Reshaping a nanobody against phosphoglycolate phosphatase

The target is phosphoglycolate phosphatase, an enzyme that removes the phosphate from 2-phosphoglycolate. The site spans several helices and neighbouring loops, with a mixture of nonpolar and charged side chains.

Target sequence: MTPALAIFDCDGVLVDSEGPTNALLADDLRAHGLDVPGPQIPALFVGGTMEGVFHKARAMGAALPDDWVDRFYGRMFARLADGVPMIDGVGAVLDALETRGVAIWVASNGPMAKMEITLTPHGLWDRFAGRILSRDDFAPKPAPDMVLHALAANGTDKAQAVMIDDSPTGCGAGIAAGIRTIGYAAETDPDRLRAAGVEIARSMPELAAMLDLPTG

Starting nanobody sequence: EVQLLESGGGEVQPGGSLRLSCAASGFRLRWFSMSWYRQAPGKQREWVSYINFLGTTRYAESVKGRFTISRDNAKNTLYLQMSSLRAEDTAVYYCAKGADIFNFGGPGGGVDVWGQGTLVTVKP

This is the structural model for those sequences.
């Protein structure tokens, strides 16, 4: 069934910002004597701020200078501003939804500033203007607050909305709000999303089919 | 070691002006969204304004046109210039640091760190 409102997560659903920034961190740490592959970065630094990463990496043998955190933020934002890729196929899904008059919104646990940087090169910042929700302004997912706000602002019944998110936390927000929730599992282990009790899409063409949109 | 220390509060007549300051230590505020919140007696804390690291600002409707958020990255300090003050602006004002853009540990609340607050009293 095609909804009247579709609410998208940002990272992992619209754009891939984490792959490039994890690779940048891995390269930087290697240059400072600590060899950690990019895909292992999230698990190694769980619960960390960049200050926490700094201290942990130094304790593990990285020769990081005292001003490394400030320098690395600069490098990270420059890398994000160079452009991170859109998630494969999501552009076509967004186009199909809008062609059908479906309102599209973003609900992210990331800061608004990160979304401005990562969405602008793709024209998505302007395309979603006024419909981008962030933990900067709302209780973060899995709280339903962002989803409920989008429903109210758009004047949409819960039965006509869908939440699309690649994390158990984000899917939890859709469930808590009482709307159809689809876990996007191209990069995430689908078993973790299945445990949340949501429908699973493993690609954007599959998501399109589940929403009765053209698949190709 | 992350700390936010507000100052500049005080008593002011209606229509008056104050400038609040928030000195940050233990991090560089230039890389974060920084916010002001306020809490009036007997009320819940409410958002007032923010500025992000790109310089984009936002304001609550109740303060638009009267309050200006700014920062000085060299001094690592956030400011709130308040003008045309009204009795309903009486509150404890809090500086707040937003979440790290590079967060591996999952979400916290909308605010990572709060300051201790500074009291603004607008006299009748």
């Amino acid at each position: 069934m095609t909804p009247a409102l579709a609410i998208f997560d940002c990272d992992g659903v619209l754009v891939d910002s984490e792959g490039p920034t994890n690779a940048l961190l891995a390269d930087d740490l290697r240059a400072h004597g600590l060899d950690v592959p990019g895909p292992q970065i999230p698990a190694l630094f769980v619960g960390g701020t960049m200050e926490g990463v700094f201290h942990k990496a130094r304790a593990m043998g990285a020769a990081l200078p005292d001003d490394w955190v400030d320098r690395f933020y600069g490098r990270m934002f420059a890398r994000l501003a160079d452009g991170v890729p859109m998630i494969d196929g999501v552009g076509a899904v967004l186009d199909a939804l809008e062609t059908r008059g479906v309102a599209i919104w973003v609900a992210s646990n990331g800061p608004m500033a990160k979304m401005e940087i990562t969405l602008t090169p793709h024209g998505l910042w302007d395309r979603f203007a006024g419909r981008i929700l962030s933990r900067d302004d709302f209780a973060p997912k899995p709280a339903p607050d962002m989803v409920l706000h989008a429903l109210a602002a758009n004047g949409t019944d819960k039965a006509q909305a869908v939440m699309i998110d690649d994390s158990p936390t984000g899917c939890g927000a859709g469930i808590a709000a009482g709307i159809r929730t689809i876990g996007y599992a191209a990069e995430t282990d689908p078993d973790r999303l299945r445990a949340a009790g949501v429908e699973i899409a493993r690609s954007m063409p599959e998501l399109a089919a589940m929403l009765d949109l053209p698949t190709g | 070691e992350v700390q936010l220390l507000e100052s500049g509060g005080g008593e002011v007549q209606p229509g008056g002006s104050l400038r609040l300051s928030c000195a940050a230590s233990g991090f560089r505020l230039r890389w974060f969204s920084m916010s002001w919140y306020r809490q009036a007696p007997g009320k819940q804390r409410e958002w007032v304004s923010y500025i992000n690291f790109l310089g984009t600002t936002r304001y609550a409707e109740s303060v638009k046109g009267r309050f200006t958020i700014s920062r000085d990255n060299a001094k690592n300090t956030l400011y709130l210039q308040m003008s045309s003050l009204r009795a309903e602006d009486t509150a404890v004002y809090y500086c707040a640091k937003g979440a790290d853009i590079f967060n591996f540990g999952g979400p916290g609340g909308g605010v990572d760190v709060w300051g201790q607050g500074t009291l603004v009293t607008v006299k009748p």

All structures and outcomes here are computed, and none has been checked by experiment. Residues are numbered sequentially along each chain, not by an antibody scheme.

The nanobody begins with all three binding loops engaged. W31 in CDR1 lies against target Y73, G74 and F77, CDR2 meets the helix carrying target A113 and E116, and CDR3 reaches target F45, M50 and R135. Each variant is compared with the parent sequence, the best design up to that point.

The first variant combines D100K, F102M and P107Y in CDR3 and is expected to be a much weaker binder. In the parent sequence, D100 hydrogen-bonds to target Y73 and the M50 backbone, while F102 rests against target T21, M50 and M76. The variant cannot be placed reliably on the target, so its contacts are unknown and no single swap can be blamed.

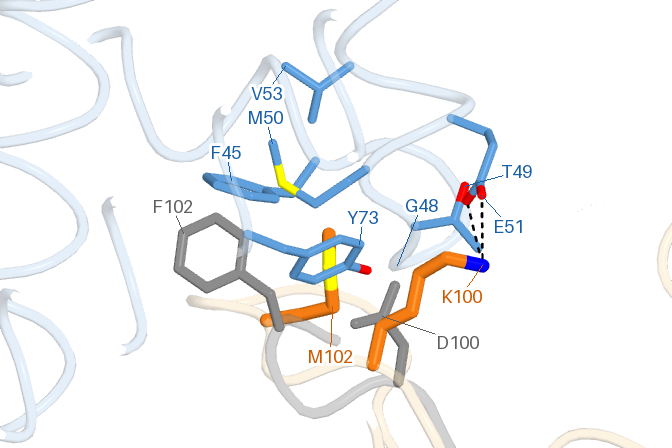
F102M and D100K near target M50, E51 and Y73, with old side chains gray, new ones orange and target residues blue. The close-ups each come from a single predicted structure, whose polar contacts are dashed; some don't hold up in repeat predictions, and the text doesn't count them.

F53P, in CDR2, is expected to give a much stronger binder and becomes the parent sequence. Phenylalanine touches target F77, A113 and I117, whereas proline keeps only F77. Meanwhile, binder N103 and G110 gain backbone hydrogen bonds to target G47 and D136, respectively. The smaller, more rigid residue may let CDR3 settle better.

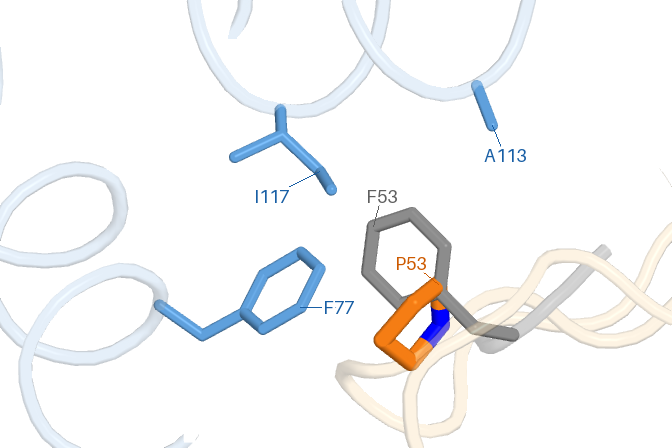
F53P beside target F77, A113 and I117.

With N103F, a much weaker binder is expected. The asparagine's backbone bond to target G47 gives way to phenylalanine packing against target F45, G48, T49, M50 and V53. A ring seems suited to this largely nonpolar patch, so the contacts alone do not explain the result.

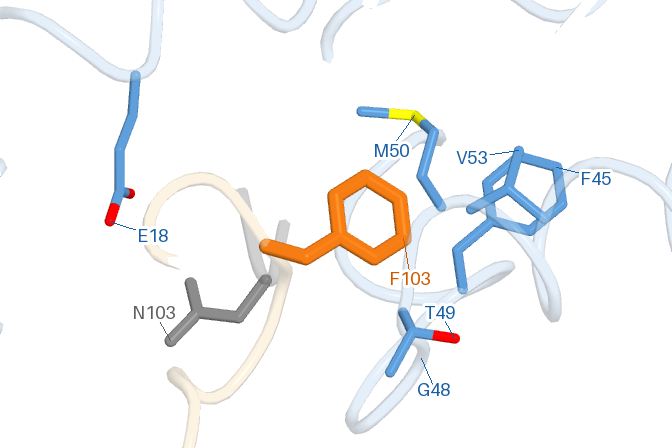
N103F among target F45, T49, M50 and V53.

A99P, N103F and G106D together are expected to make a stronger binder, and all are carried forward. P99 meets target P111, where alanine had no stable contact. D106 replaces a glycine that grazed target V46 and G47, and forms a salt bridge with target R135. F103 now lies along target G47, G48 and T49. Since N103F alone is unfavorable, one or both companions probably compensate for it or help seat the ring.

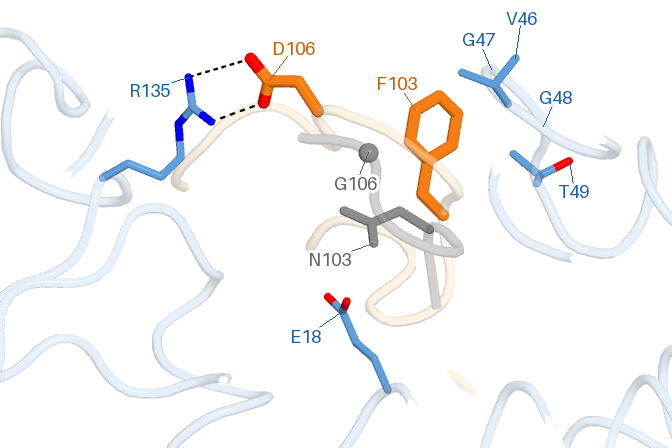
N103F and G106D with target G47, G48, T49 and R135.

The P107D variant is expected to be a much weaker binder. Proline's packing against target P111 is exchanged for a backbone hydrogen bond to target R135, with no salt bridge for the new acid. Binder P99 also loses target P111, suggesting that the loop rearranges in this background.

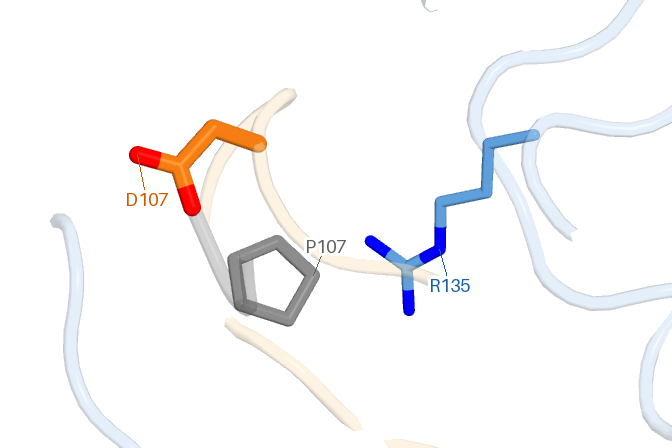
P107D near target R135, with the old binder laid onto the new pose.

Combining D100S, F103V and G108F also yields a much weaker predicted binder. The swaps remove the aspartate bonded to target M50 and Y73, shrink the side chain lying along target G47 to T49, and add bulk beside target R135. No dependable pose emerges to show which matters most.

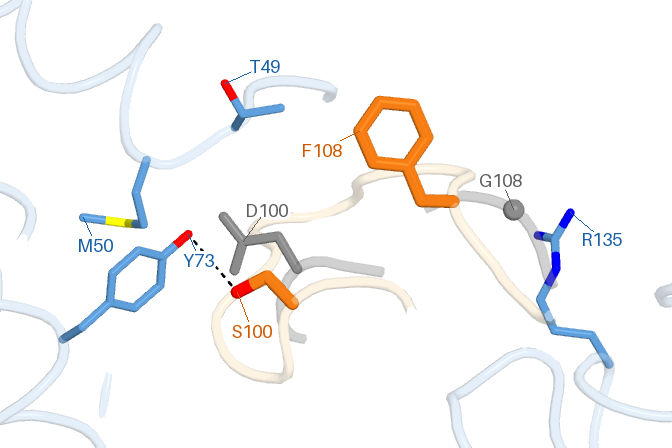
D100S and G108F with target M50, Y73 and R135.

A weaker binder is expected from P53L, F102W and F104Y. L53 keeps target F77 and adds A113. W102 retains target M50 and M76 and reaches E18, but gives up Y73, F77 and L80. Y104 hydrogen-bonds to target N22 while leaving L25, M50 and V53. The pose shifts, perhaps because the larger, more polar rings fit these nonpolar surfaces less well.

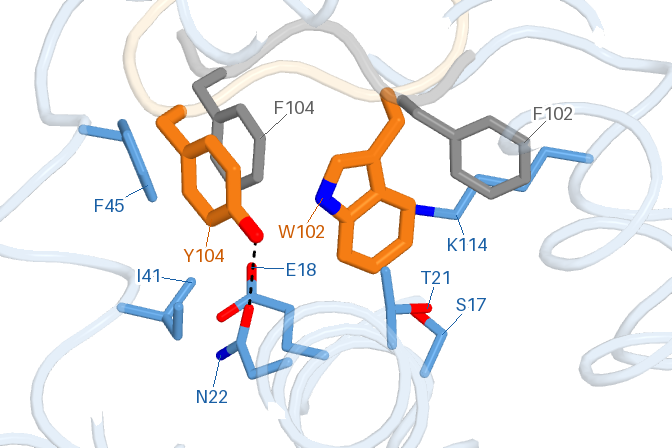
F104Y and F102W near target E18, N22, I41 and F45.

T56S with G110N is expected to be a weaker binder. Binder position 56 only brushes target E116 either way, while the backbone bond from binder position 110 moves from target D136 to R135. Glycine's flexibility may matter here, although the swaps are not tested separately.

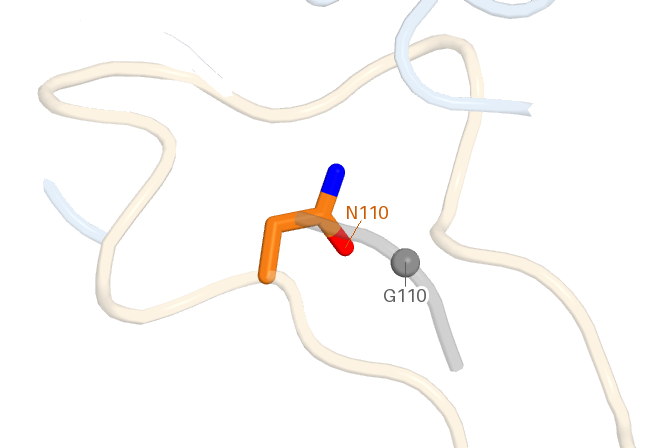
G110N, with the old binder superimposed on the new pose.

Y50T and F103W together make a weaker predicted binder. Threonine loses the tyrosine's hydrogen bond and packing with target E116. Tryptophan covers the same target residues as phenylalanine, G47 to T49, but binder D100 and F104 both lose contact with target M50. Either set of losses could contribute.

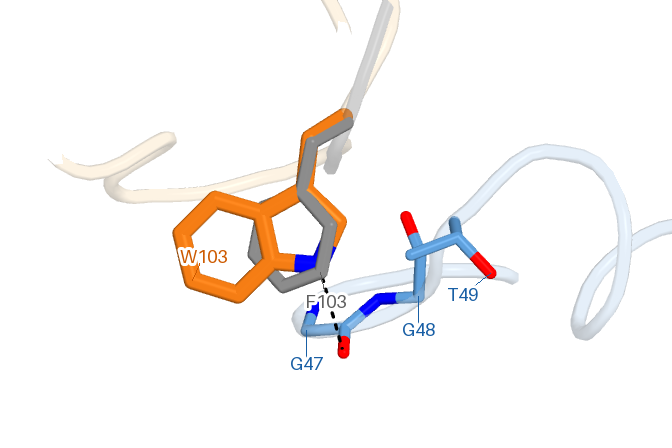
F103W against target G47, G48 and T49.

The variant carrying R28S and P107E is expected to be a much weaker binder. At binder position 28, a salt bridge to target D70 becomes a hydrogen bond. E107 gives up proline's contact with target P111 and only skims N109 and R135, while binder D106 loses its salt bridge. Placing an acid near an arginine does not ensure that they pair.

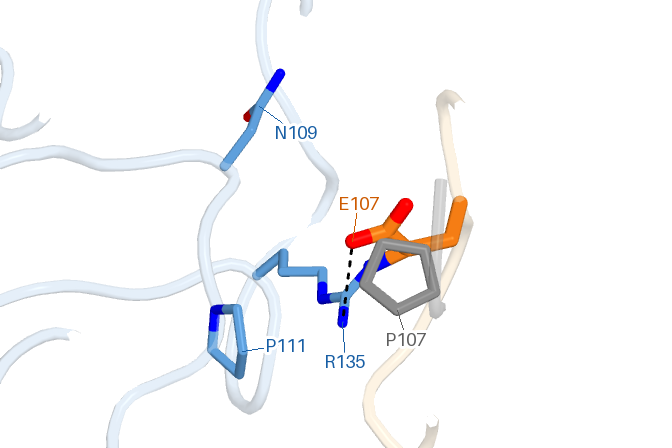
P107E near target N109, P111 and R135.

N52S alone is expected to be a comparable binder, and the parent sequence stays unchanged. Asparagine sits at the edge of target E116 and I117, whereas serine hydrogen-bonds to E116. Binder Y50 loses its own bond to that glutamate, so gain and loss may cancel.

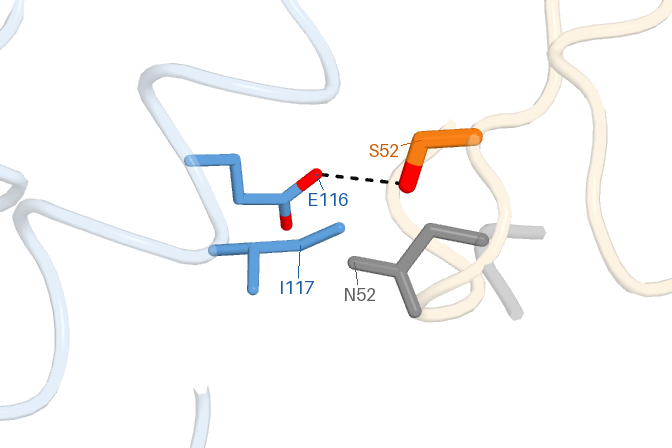
N52S beside target E116 and I117.

D100N, I101L and F103Y give a variant expected to be a much weaker binder. N100 keeps the bond to target Y73 and touches T49, but loses the M50 backbone, for which a charged carboxylate may be the better partner. L101 adds target P111 to F77 and K114, and Y103 slips off target T49. The whole pose moves, leaving the cause unresolved.

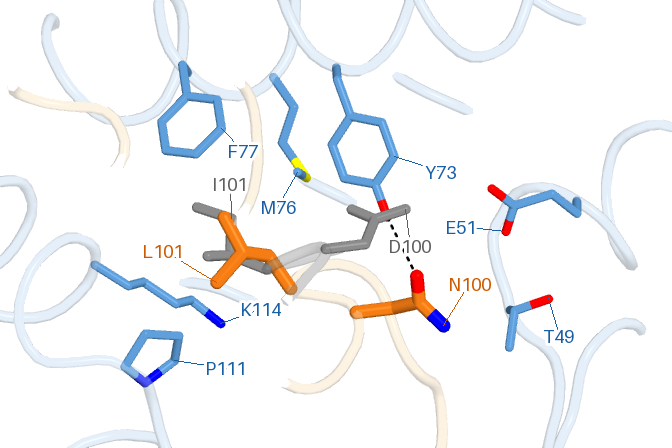
I101L and D100N with target T49, Y73, F77, P111 and K114.

For I101E with F103L, the expectation is again a much weaker binder. Isoleucine nestles against target F77 and K114, but glutamate leaves both and only grazes R135. L103 trades target G47 to T49 for M50 as the pose shifts. A charge is plausibly unwelcome beside target F77, though the lost ring may also count.

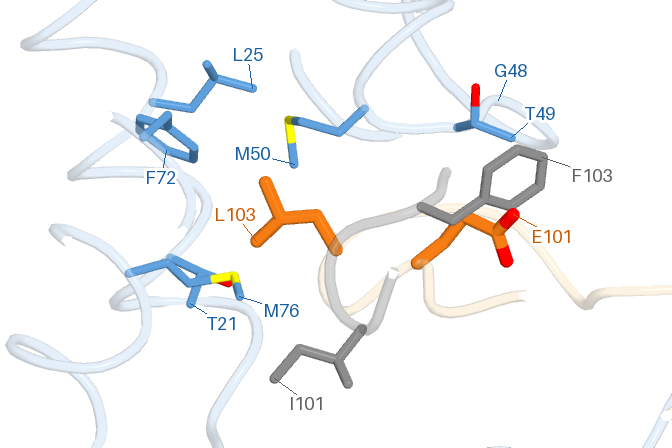
I101E and F103L near target G48, T49, M50 and M76.

Pairing N52S with P107D is expected to produce a stronger binder, which becomes the parent sequence. S52 again hydrogen-bonds to target E116, now joined by binder T56. In a shifted pose, D107 replaces proline's contact with target P111 by a salt bridge to R135. Separately, these swaps are neutral and strongly unfavorable, so the benefit belongs to the combination. Serine may permit an orientation in which the aspartate can reach its partner.

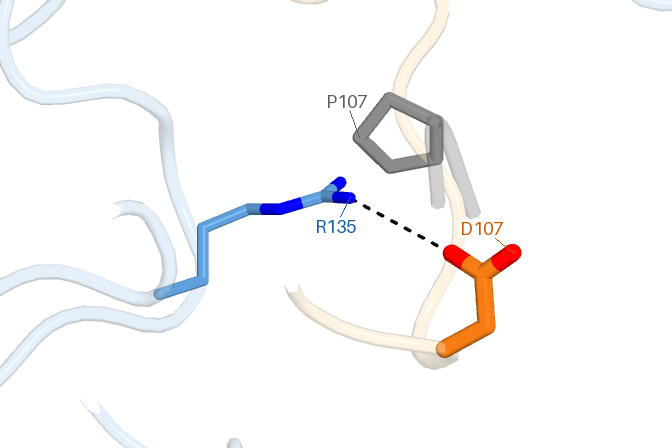
P107D and target R135, with the old binder overlaid on the new pose.

F103S with G108D is expected to be a much weaker binder. In the new parent sequence, F103 covers target F45, G48, T49, M50 and V53, whereas the small, polar serine hardly reaches G48. D108 loses the glycine's backbone bond to target R135. Both losses are plausible causes.

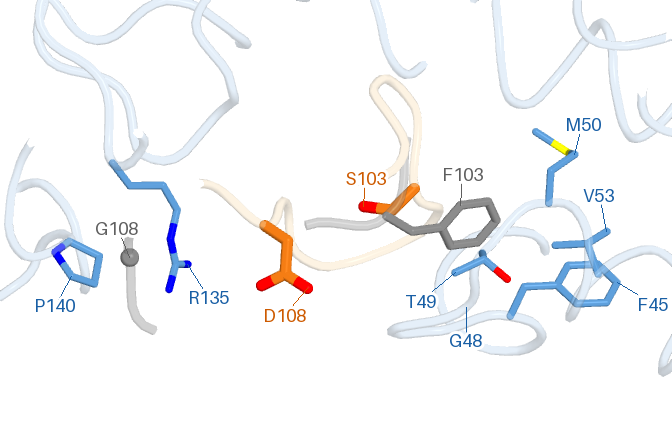
F103S and G108D with target F45, M50, V53 and R135.

A much weaker binder is predicted for R58L, G108E and G109Q. Binder position 58 loses only a glancing contact with target W125. The two glycines, however, hold target R135 through backbone hydrogen bonds that neither replacement keeps, and binder G110 loses its bond to target D136. Larger side chains may prevent this stretch from following the target loop.

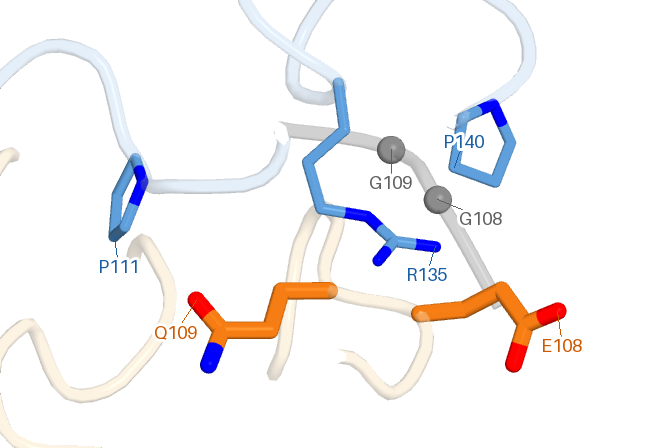
G109Q and G108E near target P111, R135 and P140, with the old binder laid onto the new pose.

G105W with G108E is expected to be a much weaker binder. Tryptophan touches target V46 in place of glycine's backbone bond to R135. E108 keeps its own backbone bond to that arginine, but binder G109 loses its pairing with the arginine's backbone. The added bulk probably distorts the loop, though neither swap is isolated.

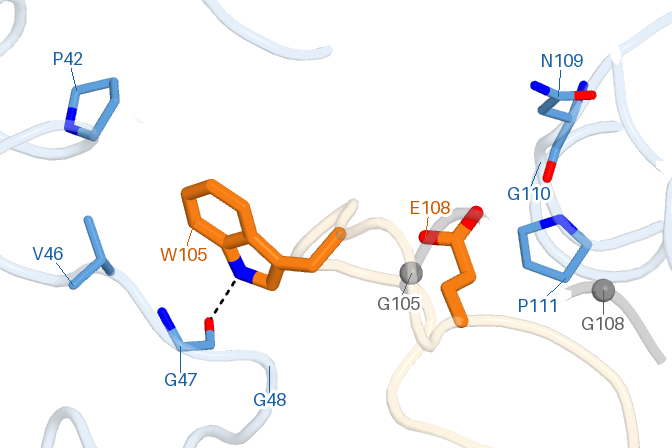
G105W and G108E near target V46, G47, N109 and P111.

The best design overall carries N52S, F53P, A99P, N103F, G106D and P107D. Its interface is modelled with confidence, and it is expected to be a much stronger binder than the starting nanobody.

Final sequence: EVQLLESGGGEVQPGGSLRLSCAASGFRLRWFSMSWYRQAPGKQREWVSYISPLGTTRYAESVKGRFTISRDNAKNTLYLQMSSLRAEDTAVYYCAKGPDIFFFGDDGGGVDVWGQGTLVTVKP

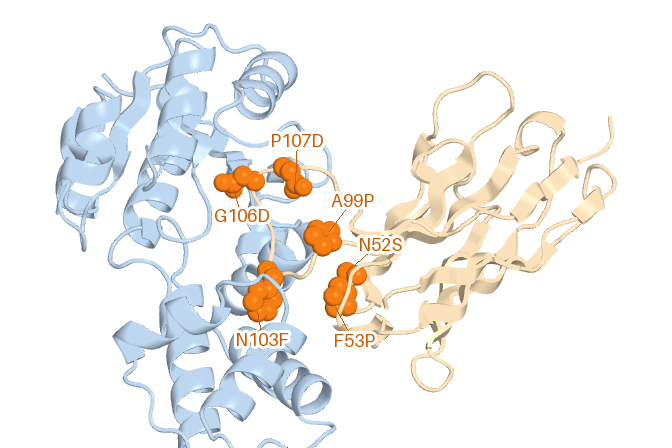
The whole final complex, with the target pale blue, the binder pale orange and side chains that differ from the start as orange spheres.

Against this target, the predictions favor a nonpolar centre with polar edges. Binder W31, I101 and F102 supply aromatic or branched side chains around target F77, and D100 hydrogen-bonds to target Y73. In the final pose, binder F103 covers the patch around target F45 and M50, while P99 and F104 meet target P111. CDR2 does best with a compact proline at 53 and small hydroxyl side chains at 52 and 56 facing target E116. At target R135 and D136, the preferred arrangement is binder D107, introduced together with S52, flanked by glycines at 105 and 108 to 110 that bond through their backbones.

The predictions disfavor variants that enlarge those glycines, replace D100, put a charge at 101 or exchange the CDR3 phenylalanines, although this evidence comes from combined swaps. They also favor judging swaps in context, since N103F and P107D each hurt alone yet both belong to the best design.